# Minibinder mutations against an FCP1 homology domain-containing protein

The target was an FCP1 homology domain-containing protein from Candidatus Levybacteria.

Target sequence: MKQKVVLFDIDYTLFNTDVFKETQLKKHSVYDEVYDVLKKLSKIARLAIFSEGETNFQKTKLHRTDIMKYFNEHDIHISKSKIDKLTPVIRKYSYGKLFLVDDKLSILFDAKRMLPKVFTIWMKRGMYAENQKEIKGFKPDFEVKSLKEIVSIIHNS

Starting binder sequence: QEDEGLTFEELYQKAKAAVEAGDEEAFQKYAKKILNTDDFDKYGGEFYLLVAKAEAAFSSEGSRRRRRRRRRR

Predicted starting complex, target first:
């Protein structure tokens, strides 16, 4: 039985980036469902981070919201360029059932082309999802508006 | 308006100059614009450090005292 791995983006997926911006970077918070979802998923899957940005800046979001404890250090992948790190990151987890959760369709599209068996989950939340144009010939495996929806997806896949 | 259409880097340099000049009003103006750029997610860490520096420089007690300090001959 293959291990299930859930690879999360930070911004607009776990971390409430709109509140962070509205408070001029003073309030670090996660969306309402995140703590419960991470707790439930940690019992059935390996949890990992794949995020674009500066390492310390992004890690502070995990620390101050108290969700760092759900992730081992070697499963936290932060880079200034997701595209440069996409191949090595998704190949690290190719031994298992990999679920990629991201608000940007382009990342999901690229991941599916590199690893066709990846389960792509489009997090339809935040400015990038709201302004997202279709990618011709690509439909993510799942589309969700809340992380509550992914618990059953991962359990049943 | 000249501030419209500026890149993240251009806005960042203006915000940085405002901190160095002690100009809290200008800093707040450029900070708001930076938060609305598409590049914020990629480069926001540099801005986060600048916000921390600005907070130290512009705390309500500190910045008002520093801007009103009298010169001596």
């Amino acid at each position: 039985m293959k291990q299930k791995v859930v690879l999360f983006d930070i911004d607009y997926t776990l971390f409430n980036t709109d509140v962070f911006k509205e408070t001029q970077l003073k309030k670090h918070s996660v969306y309402d469902e995140v703590y419960d979802v991470l707790k439930k998923l940690s019992k059935i899957a390996r949890l990992a981070i794949f995020s674009e940005g500066e390492t310390n800046f992004q890690k502070t979001k995990l620390h101050r919201t108290d969700i760092m404890k759900y992730f081992n250090e070697h499963d936290i992948h932060i880079s200034k360029s997701k595209i440069d790190k996409l191949t090595p990151v998704i190949r690290k987890y190719s031994y298992g059932k990999l679920f990629l959760v991201d608000d940007k369709l382009s990342i999901l599209f690229d991941a599916k082309r590199m690893l066709p068996k990846v389960f792509t989950i489009w997090m339809k939340r935040g400015m990038y999802a709201e302004n997202q144009k279709e990618i011709k010939g690509f439909k993510p495996d799942f589309e969700v508006k809340s992380l509550k929806e992914i618990v059953s997806i991962i359990h049943n896949s | 308006q000249e501030d419209e259409g500026l890149t993240f880097e251009e806005l960042y340099q203006k915000a940085k100059a405002a901190v160095e000049a002690g100009d809290e009003e200008a800093f707040q103006k450029y900070a708001k614009k930076i938060l609305n750029t598409d590049d914020f997610d990629k480069y926001g860490g540099e801005f986060y450090l600048l916000v921390a520096k600005a907070e130290a420089a512009f705390s309500s007690e500190g910045s008002r005292r520093r801007r009103r300090r009298r010169r001596r001959r």

All structures and binding effects described here were predicted by computation, and none was measured.

## Tyr48Leu

Tyr48, in the binder's fourth helix, lay against target Leu25 and Phe57 and hydrogen-bonded to Arg64. With leucine there, the variant was predicted to bind about as well as the starting design, which remained the parent sequence.

Leu48 kept only the Leu25 contact. Elsewhere, binder Phe40 gained contact with target Phe20 and Phe57, while hydrogen bonds to target Tyr128 disappeared. The gains and losses may have cancelled.

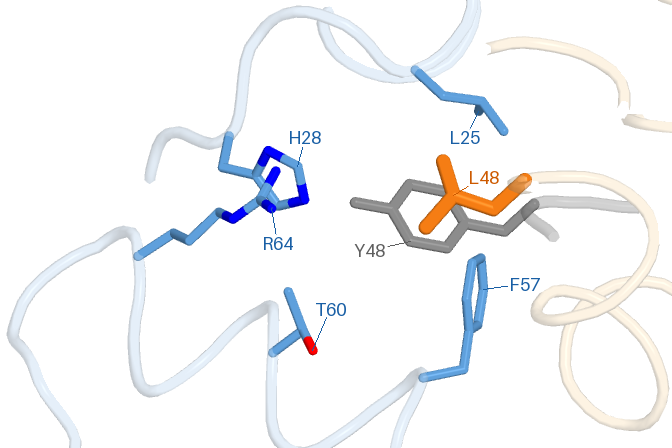
Tyr48Leu near target Leu25, Phe57 and Arg64, with the old side chain in gray, the new one in orange and target residues in blue. The close-ups each come from a single predicted structure, whose polar contacts are dashed; some don't hold up in repeat predictions, and the text doesn't count them.

## Lys42Arg

Lys42, in the binder's third helix, rested against target Glu52. Exchanging it for arginine left predicted binding essentially unchanged, and the mutation was not kept. The variant could not be placed reliably on the target, so its contacts offered no explanation.

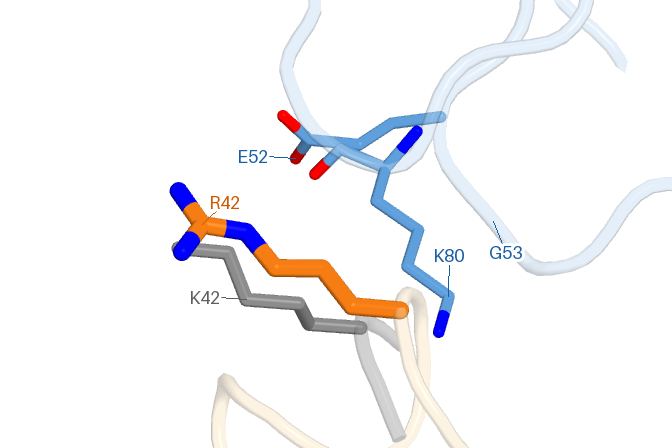
Lys42Arg with target Glu52, Gly53 and Lys80.

## Val51Ala

Val51, in the binder's fourth helix, only grazed target Gln24 and Leu25. The alanine variant was predicted to bind much like the parent sequence and was set aside. Its position on the target was uncertain, though the result was consistent with valine contributing little.

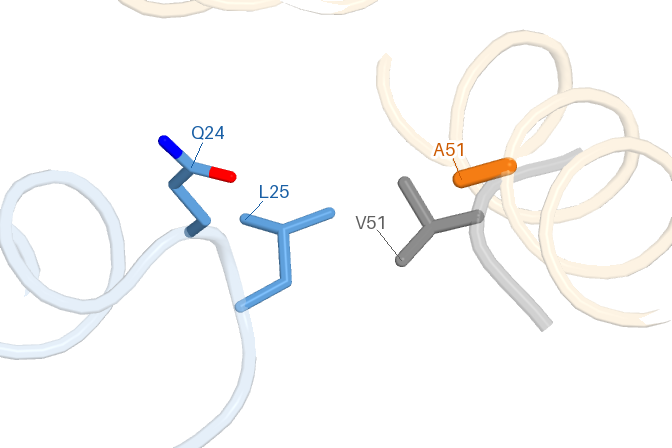
Val51Ala beside target Gln24 and Leu25.

## Tyr48Glu

This mutation put an acid in place of the binder tyrosine that touched target Leu25, Phe57 and Arg64. The variant was predicted to bind better and became the parent sequence.

Glu48 itself retained only the Leu25 contact. Binder Phe40 reached target Phe57, and binder Asp41 met Glu54 and Gln58, while hydrogen bonds to Tyr128 were lost. Leucine had caused similar shifts without benefit, so the negative charge near target Arg64 may have mattered, although this model showed no salt bridge between them.

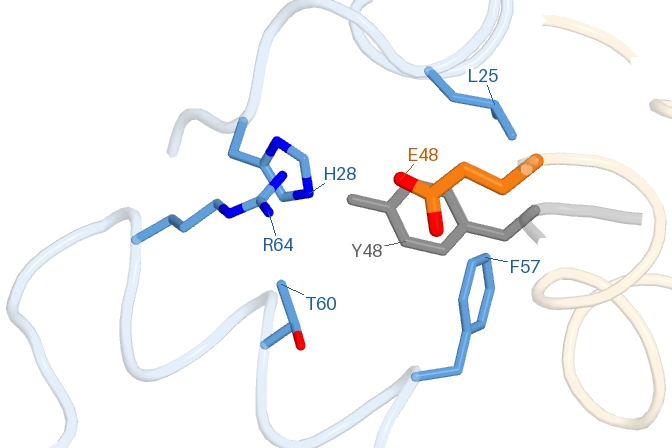
Tyr48Glu with target Leu25, Phe57 and Arg64.

## Asp41Leu

In the new parent sequence, Asp41 of the third helix formed a salt bridge with target Lys61, touched Gln58 and shared a backbone hydrogen bond with Glu54. It also sat close to the negatively charged target Asp11. Leucine was predicted to bind better here, and it was carried forward alongside Glu48.

Leu41 nestled against target Asp11 and Tyr128, and binder Glu48 gained contact with target Phe57. Relieving the repulsion between the aspartates probably outweighed the lost polar bonds.

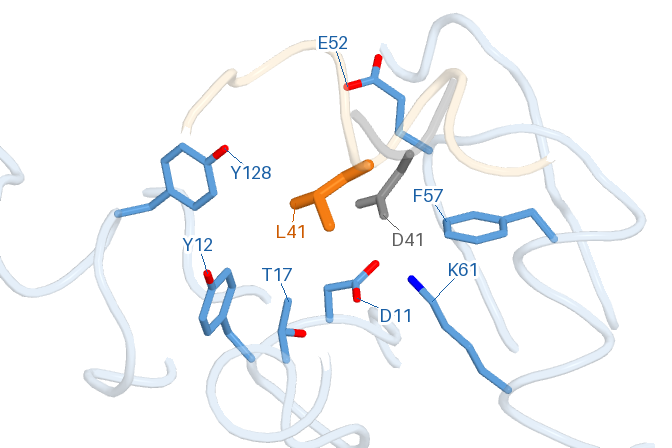
Asp41Leu among target Asp11, Lys61 and Tyr128.

## Glu48Met

Binder Glu48, now lying against target Leu25 and Phe57, was changed to methionine. The variant was predicted to bind far worse, so glutamate stayed.

No dependable model of the complex emerged. Methionine has a similar reach but no charge, which fitted the idea that the acid was useful, without accounting for the size of the drop.

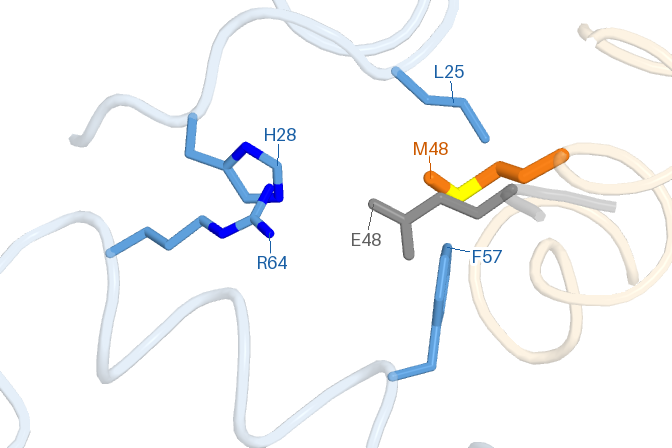
Glu48Met near target Leu25, Phe57 and Arg64.

## Leu35His

Leu35, in the binder's second helix, leaned on target Lys21 and hydrogen-bonded to it through the backbone. With histidine in its place, the binder was predicted to bind far worse, and the mutation was dropped.

The binding mode was too uncertain to show new contacts. A polar ring may have been a poor substitute for leucine against the hydrocarbon stretch of the lysine side chain.

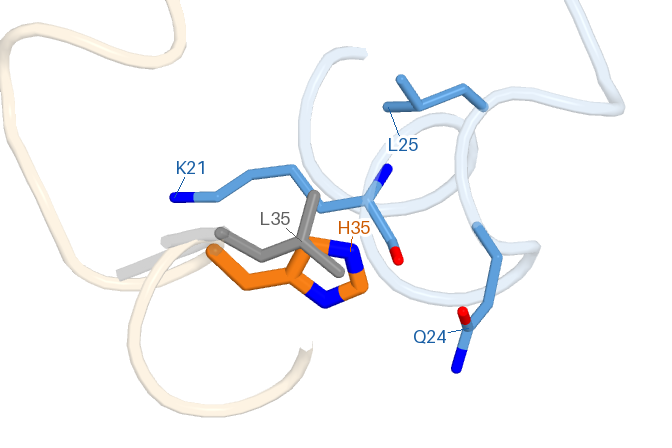
Leu35His beside target Lys21, Gln24 and Leu25.

## Lys42Glu

At this stage binder Lys42 made a salt bridge with target Glu52 and a backbone hydrogen bond with Glu54. Reversing its charge gave a variant predicted to bind worse, and lysine was retained.

Glu42 preserved the backbone bond and still touched target Glu52, but now brought a like charge to it. Replacing attraction with repulsion was the likely cost.

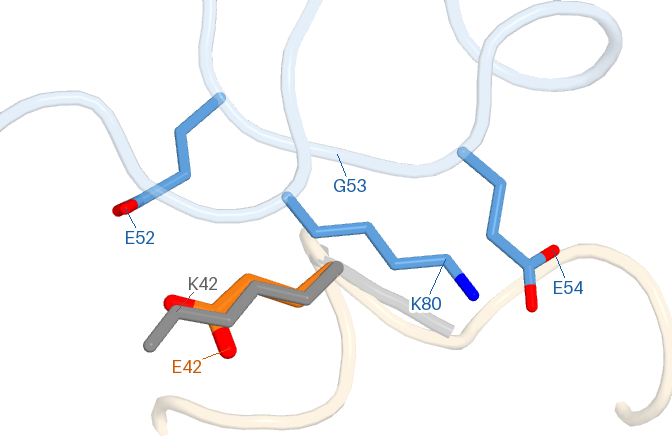
Lys42Glu with target Glu52, Glu54 and Lys80.

## Leu41Asn

Binder Leu41 touched target Asp11 and Tyr128 without forming polar bonds. The asparagine variant was predicted to bind better and took over as the parent sequence.

Asn41 hydrogen-bonded to both target Asp11 and Lys61, touched Gln58 and restored the backbone bond with Glu54. A neutral amide can donate a hydrogen bond to an acid and accept one from a lysine, so it probably served these oppositely charged neighbours better than leucine or aspartate had.

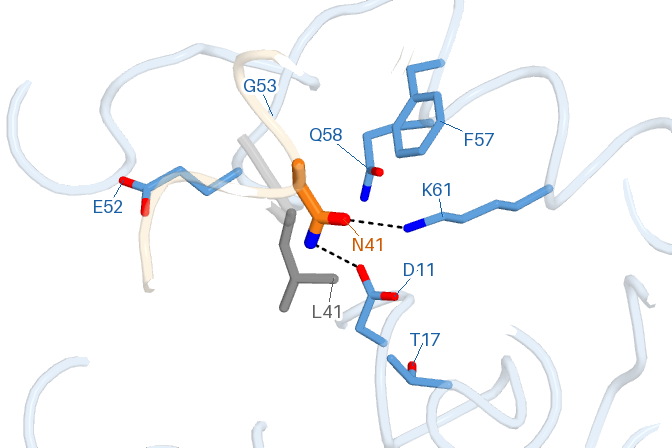
Leu41Asn among target Asp11, Gln58 and Lys61.

## Lys42Arg revisited

Arginine was tried again with Asn41 and Glu48 in place, in a parent sequence whose Lys42 simply rested on target Glu52. Once more, predicted binding hardly moved, and lysine stayed.

This time Arg42 formed a salt bridge with target Glu52 and a hydrogen bond to the backbone of Lys80. These contacts looked favorable and did not explain the lack of gain.

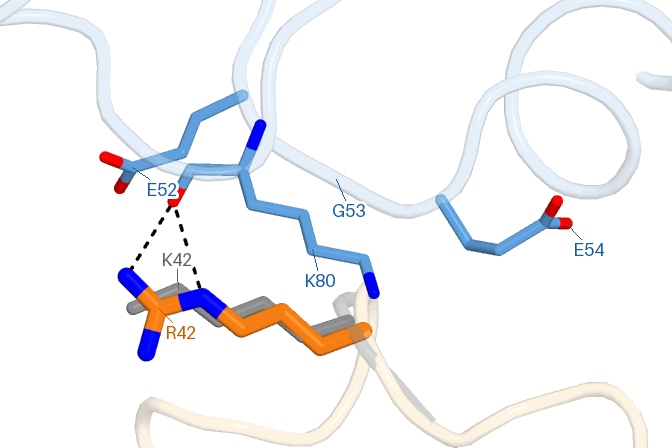
Lys42Arg near target Glu52, Gly53 and Lys80.

## Lys42Gln

The same binder lysine, lying against target Glu52, was next replaced by glutamine. This variant was predicted to bind better, so Gln42 joined the parent sequence.

Gln42 settled against target Gly53 and Lys80 and hydrogen-bonded to the Lys80 backbone. Arginine had made that bond too, so the advantage more plausibly came from a closer fit, or from being uncharged between an acid and a lysine.

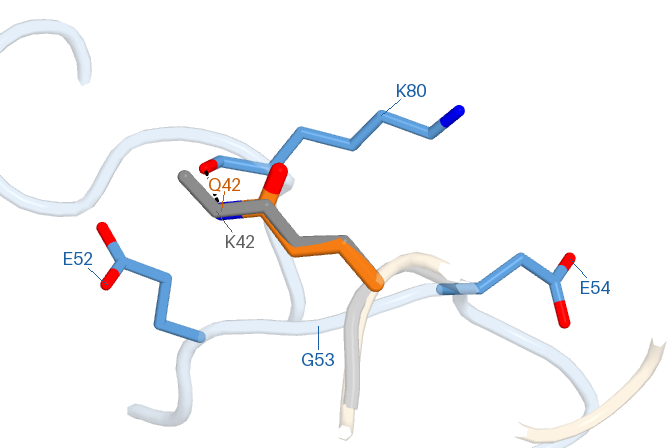
Lys42Gln with target Glu52, Gly53 and Lys80.

## Asn41Ser

Binder Asn41 hydrogen-bonded to target Asp11 and Lys61, touched Phe57 and Gln58, and paired with the Glu54 backbone. Shortened to serine, it gave a variant predicted to bind far worse, which was discarded.

Only the backbone bond to Glu54 survived. Serine was apparently too short to reach the polar partners or fill the space between them.

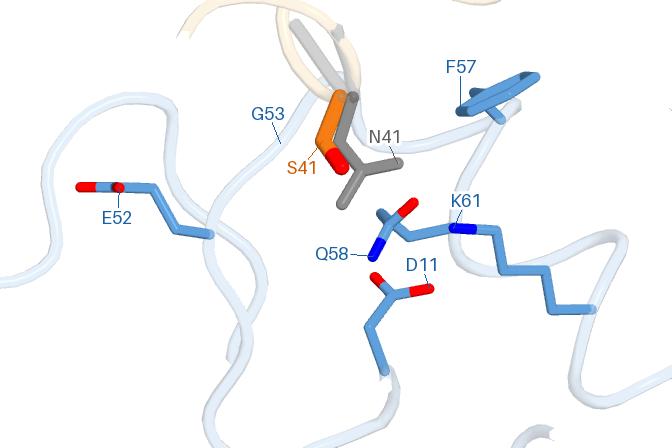
Asn41Ser among target Asp11, Phe57, Gln58 and Lys61.

## Asn41Lys

Lysine was then substituted for the binder asparagine that linked target Asp11 and Lys61. The resulting variant was predicted to bind better and became the parent sequence.

Lys41 formed a salt bridge with target Asp11, hydrogen-bonded to the backbones of Glu52 and Glu54, and lay along Glu52, Phe57 and Gln58. Nearby, binder Leu35 reached target Gln24, Thr37 bonded to Lys21, and Asp38 bonded to Tyr12. Lysine probably combined the features this site favored: enough length to fill it and a charge complementary to Asp11.

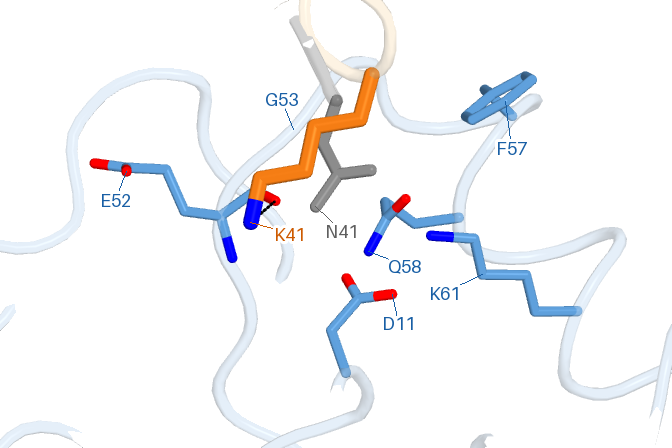
Asn41Lys with target Asp11, Glu52, Phe57 and Gln58.

## Glu55Asn

Glu55, in the binder's fourth helix, touched target Lys26 and formed a salt bridge with it. Asparagine made no clear difference to predicted binding and was not adopted.

Asn55 only brushed target Gln24 and Lys26. The lost salt bridge seemed to have been worth little, as is common for ion pairs exposed to water.

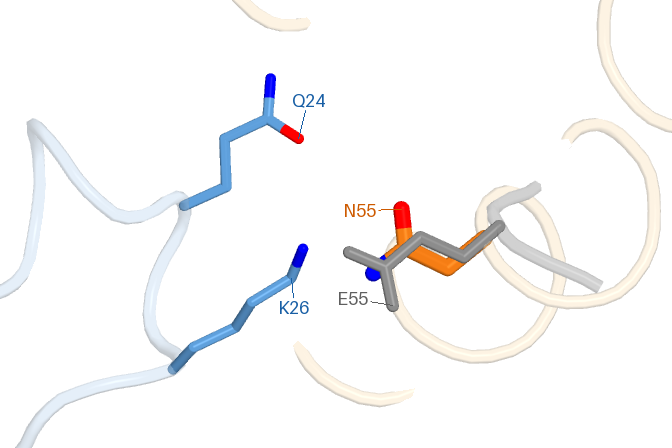
Glu55Asn beside target Gln24 and Lys26.

## Gln42Arg

Binder Gln42 lay against target Lys80 and hydrogen-bonded to its backbone. Arginine in this background was predicted to bind worse, so glutamine remained.

Arg42 made only glancing contact with target Gly53, Glu54 and Lys80. Binder Asp38 also lost target Tyr12, and binder Phe40 lost Phe20. The longer, charged side chain probably fitted less well, in keeping with its earlier failure to improve on lysine.

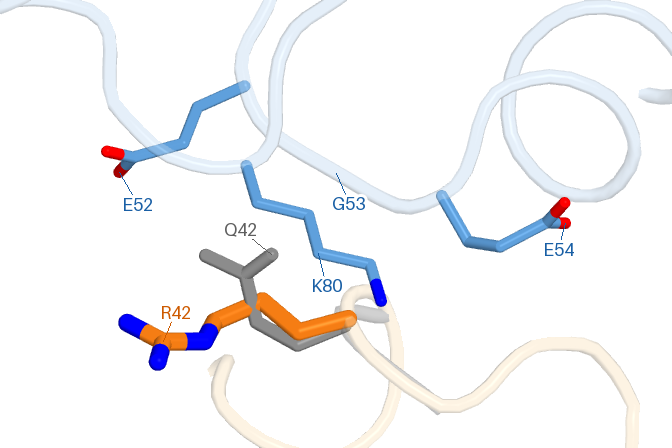
Gln42Arg near target Gly53, Glu54 and Lys80.

## Glu48Tyr

By now binder Glu48 touched target Leu25 and formed a salt bridge with Arg64. Restoring the original tyrosine produced a variant predicted to bind worse, and the reversion was not kept.

Tyr48 still touched Leu25 but offered Arg64 only a hydrogen bond. Binder Thr37 lost its bond to target Lys21, and binder Asp38 lost contact with Tyr12. Together with the leucine and methionine results, this suggested that charge mattered more than hydrophobic bulk here.

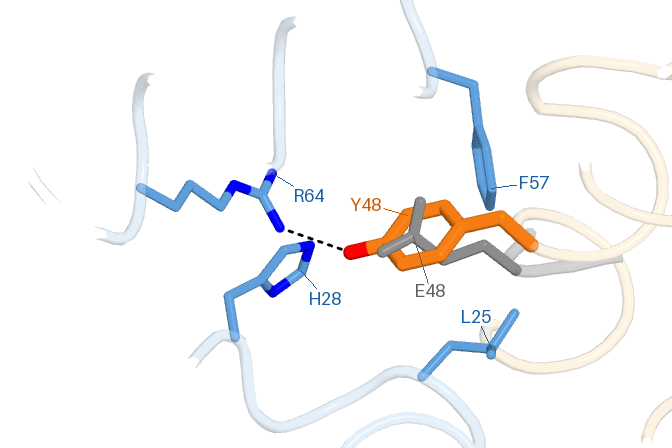
Glu48Tyr with target Leu25, Phe57 and Arg64.

## Tyr43Leu

Tyr43, in the loop after the binder's third helix, made only faint contact with target Glu54. The leucine variant was predicted to bind far worse, leaving the parent sequence unchanged.

Leu43 had no consistent target contact, and the bonds from binder Thr37 and Asp38 to target Lys21 and Tyr12 disappeared. Direct contacts at position 43 could not explain so large a loss. The tyrosine may instead have held this part of the binder in shape.

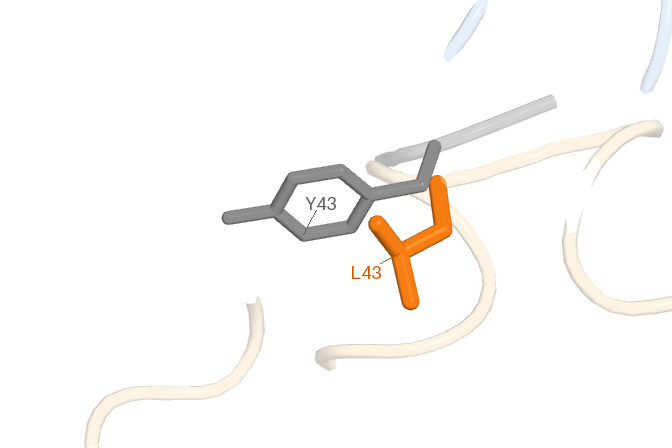
Tyr43Leu, with no target residue close enough to be drawn.

## What the predictions favored

The best design overall was Asp41Lys/Lys42Gln/Tyr48Glu. It was predicted to bind far better than the starting design, and its interface was modelled with confidence.

Final binder sequence: QEDEGLTFEELYQKAKAAVEAGDEEAFQKYAKKILNTDDFKQYGGEFELLVAKAEAAFSSEGSRRRRRRRRRR

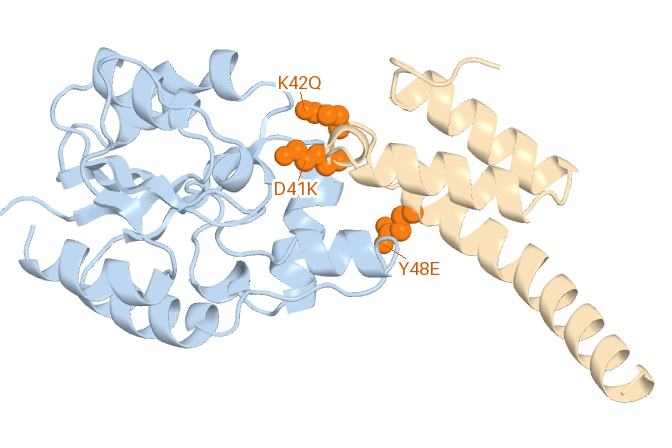
The final complex, with the target in pale blue, the binder in pale orange and side chains that differ from the start as orange spheres.

The predictions favored a long, positive side chain at binder position 41, paired with target Asp11 and lying along Phe57 and Gln58. Neutral glutamine was preferred at position 42, against target Lys80, and glutamate at position 48, between target Leu25 and Arg64.

Binder Leu35, Phe40 and Phe47 supplied nonpolar contact across the target surface formed by Phe20, Lys21, Leu25 and Phe57. Binder Asp38 bonded to target Tyr12, Lys21 and Tyr128, with further hydrogen bonds from binder Gln28 to target Gln24 and from Thr37 to Lys21. Of these binder residues only Leu35 was mutated, so the importance of the others was inferred from the model. Positions 51 and 55 each tolerated the smaller residue tried.

The predictions argued against acids at binder positions 41 and 42, near target Asp11 and Glu52, and against a side chain as short as serine at 41. They also disfavored arginine in place of Gln42, uncharged replacements for Glu48, histidine at 35, and leucine in place of Tyr43, even though that tyrosine hardly met the target.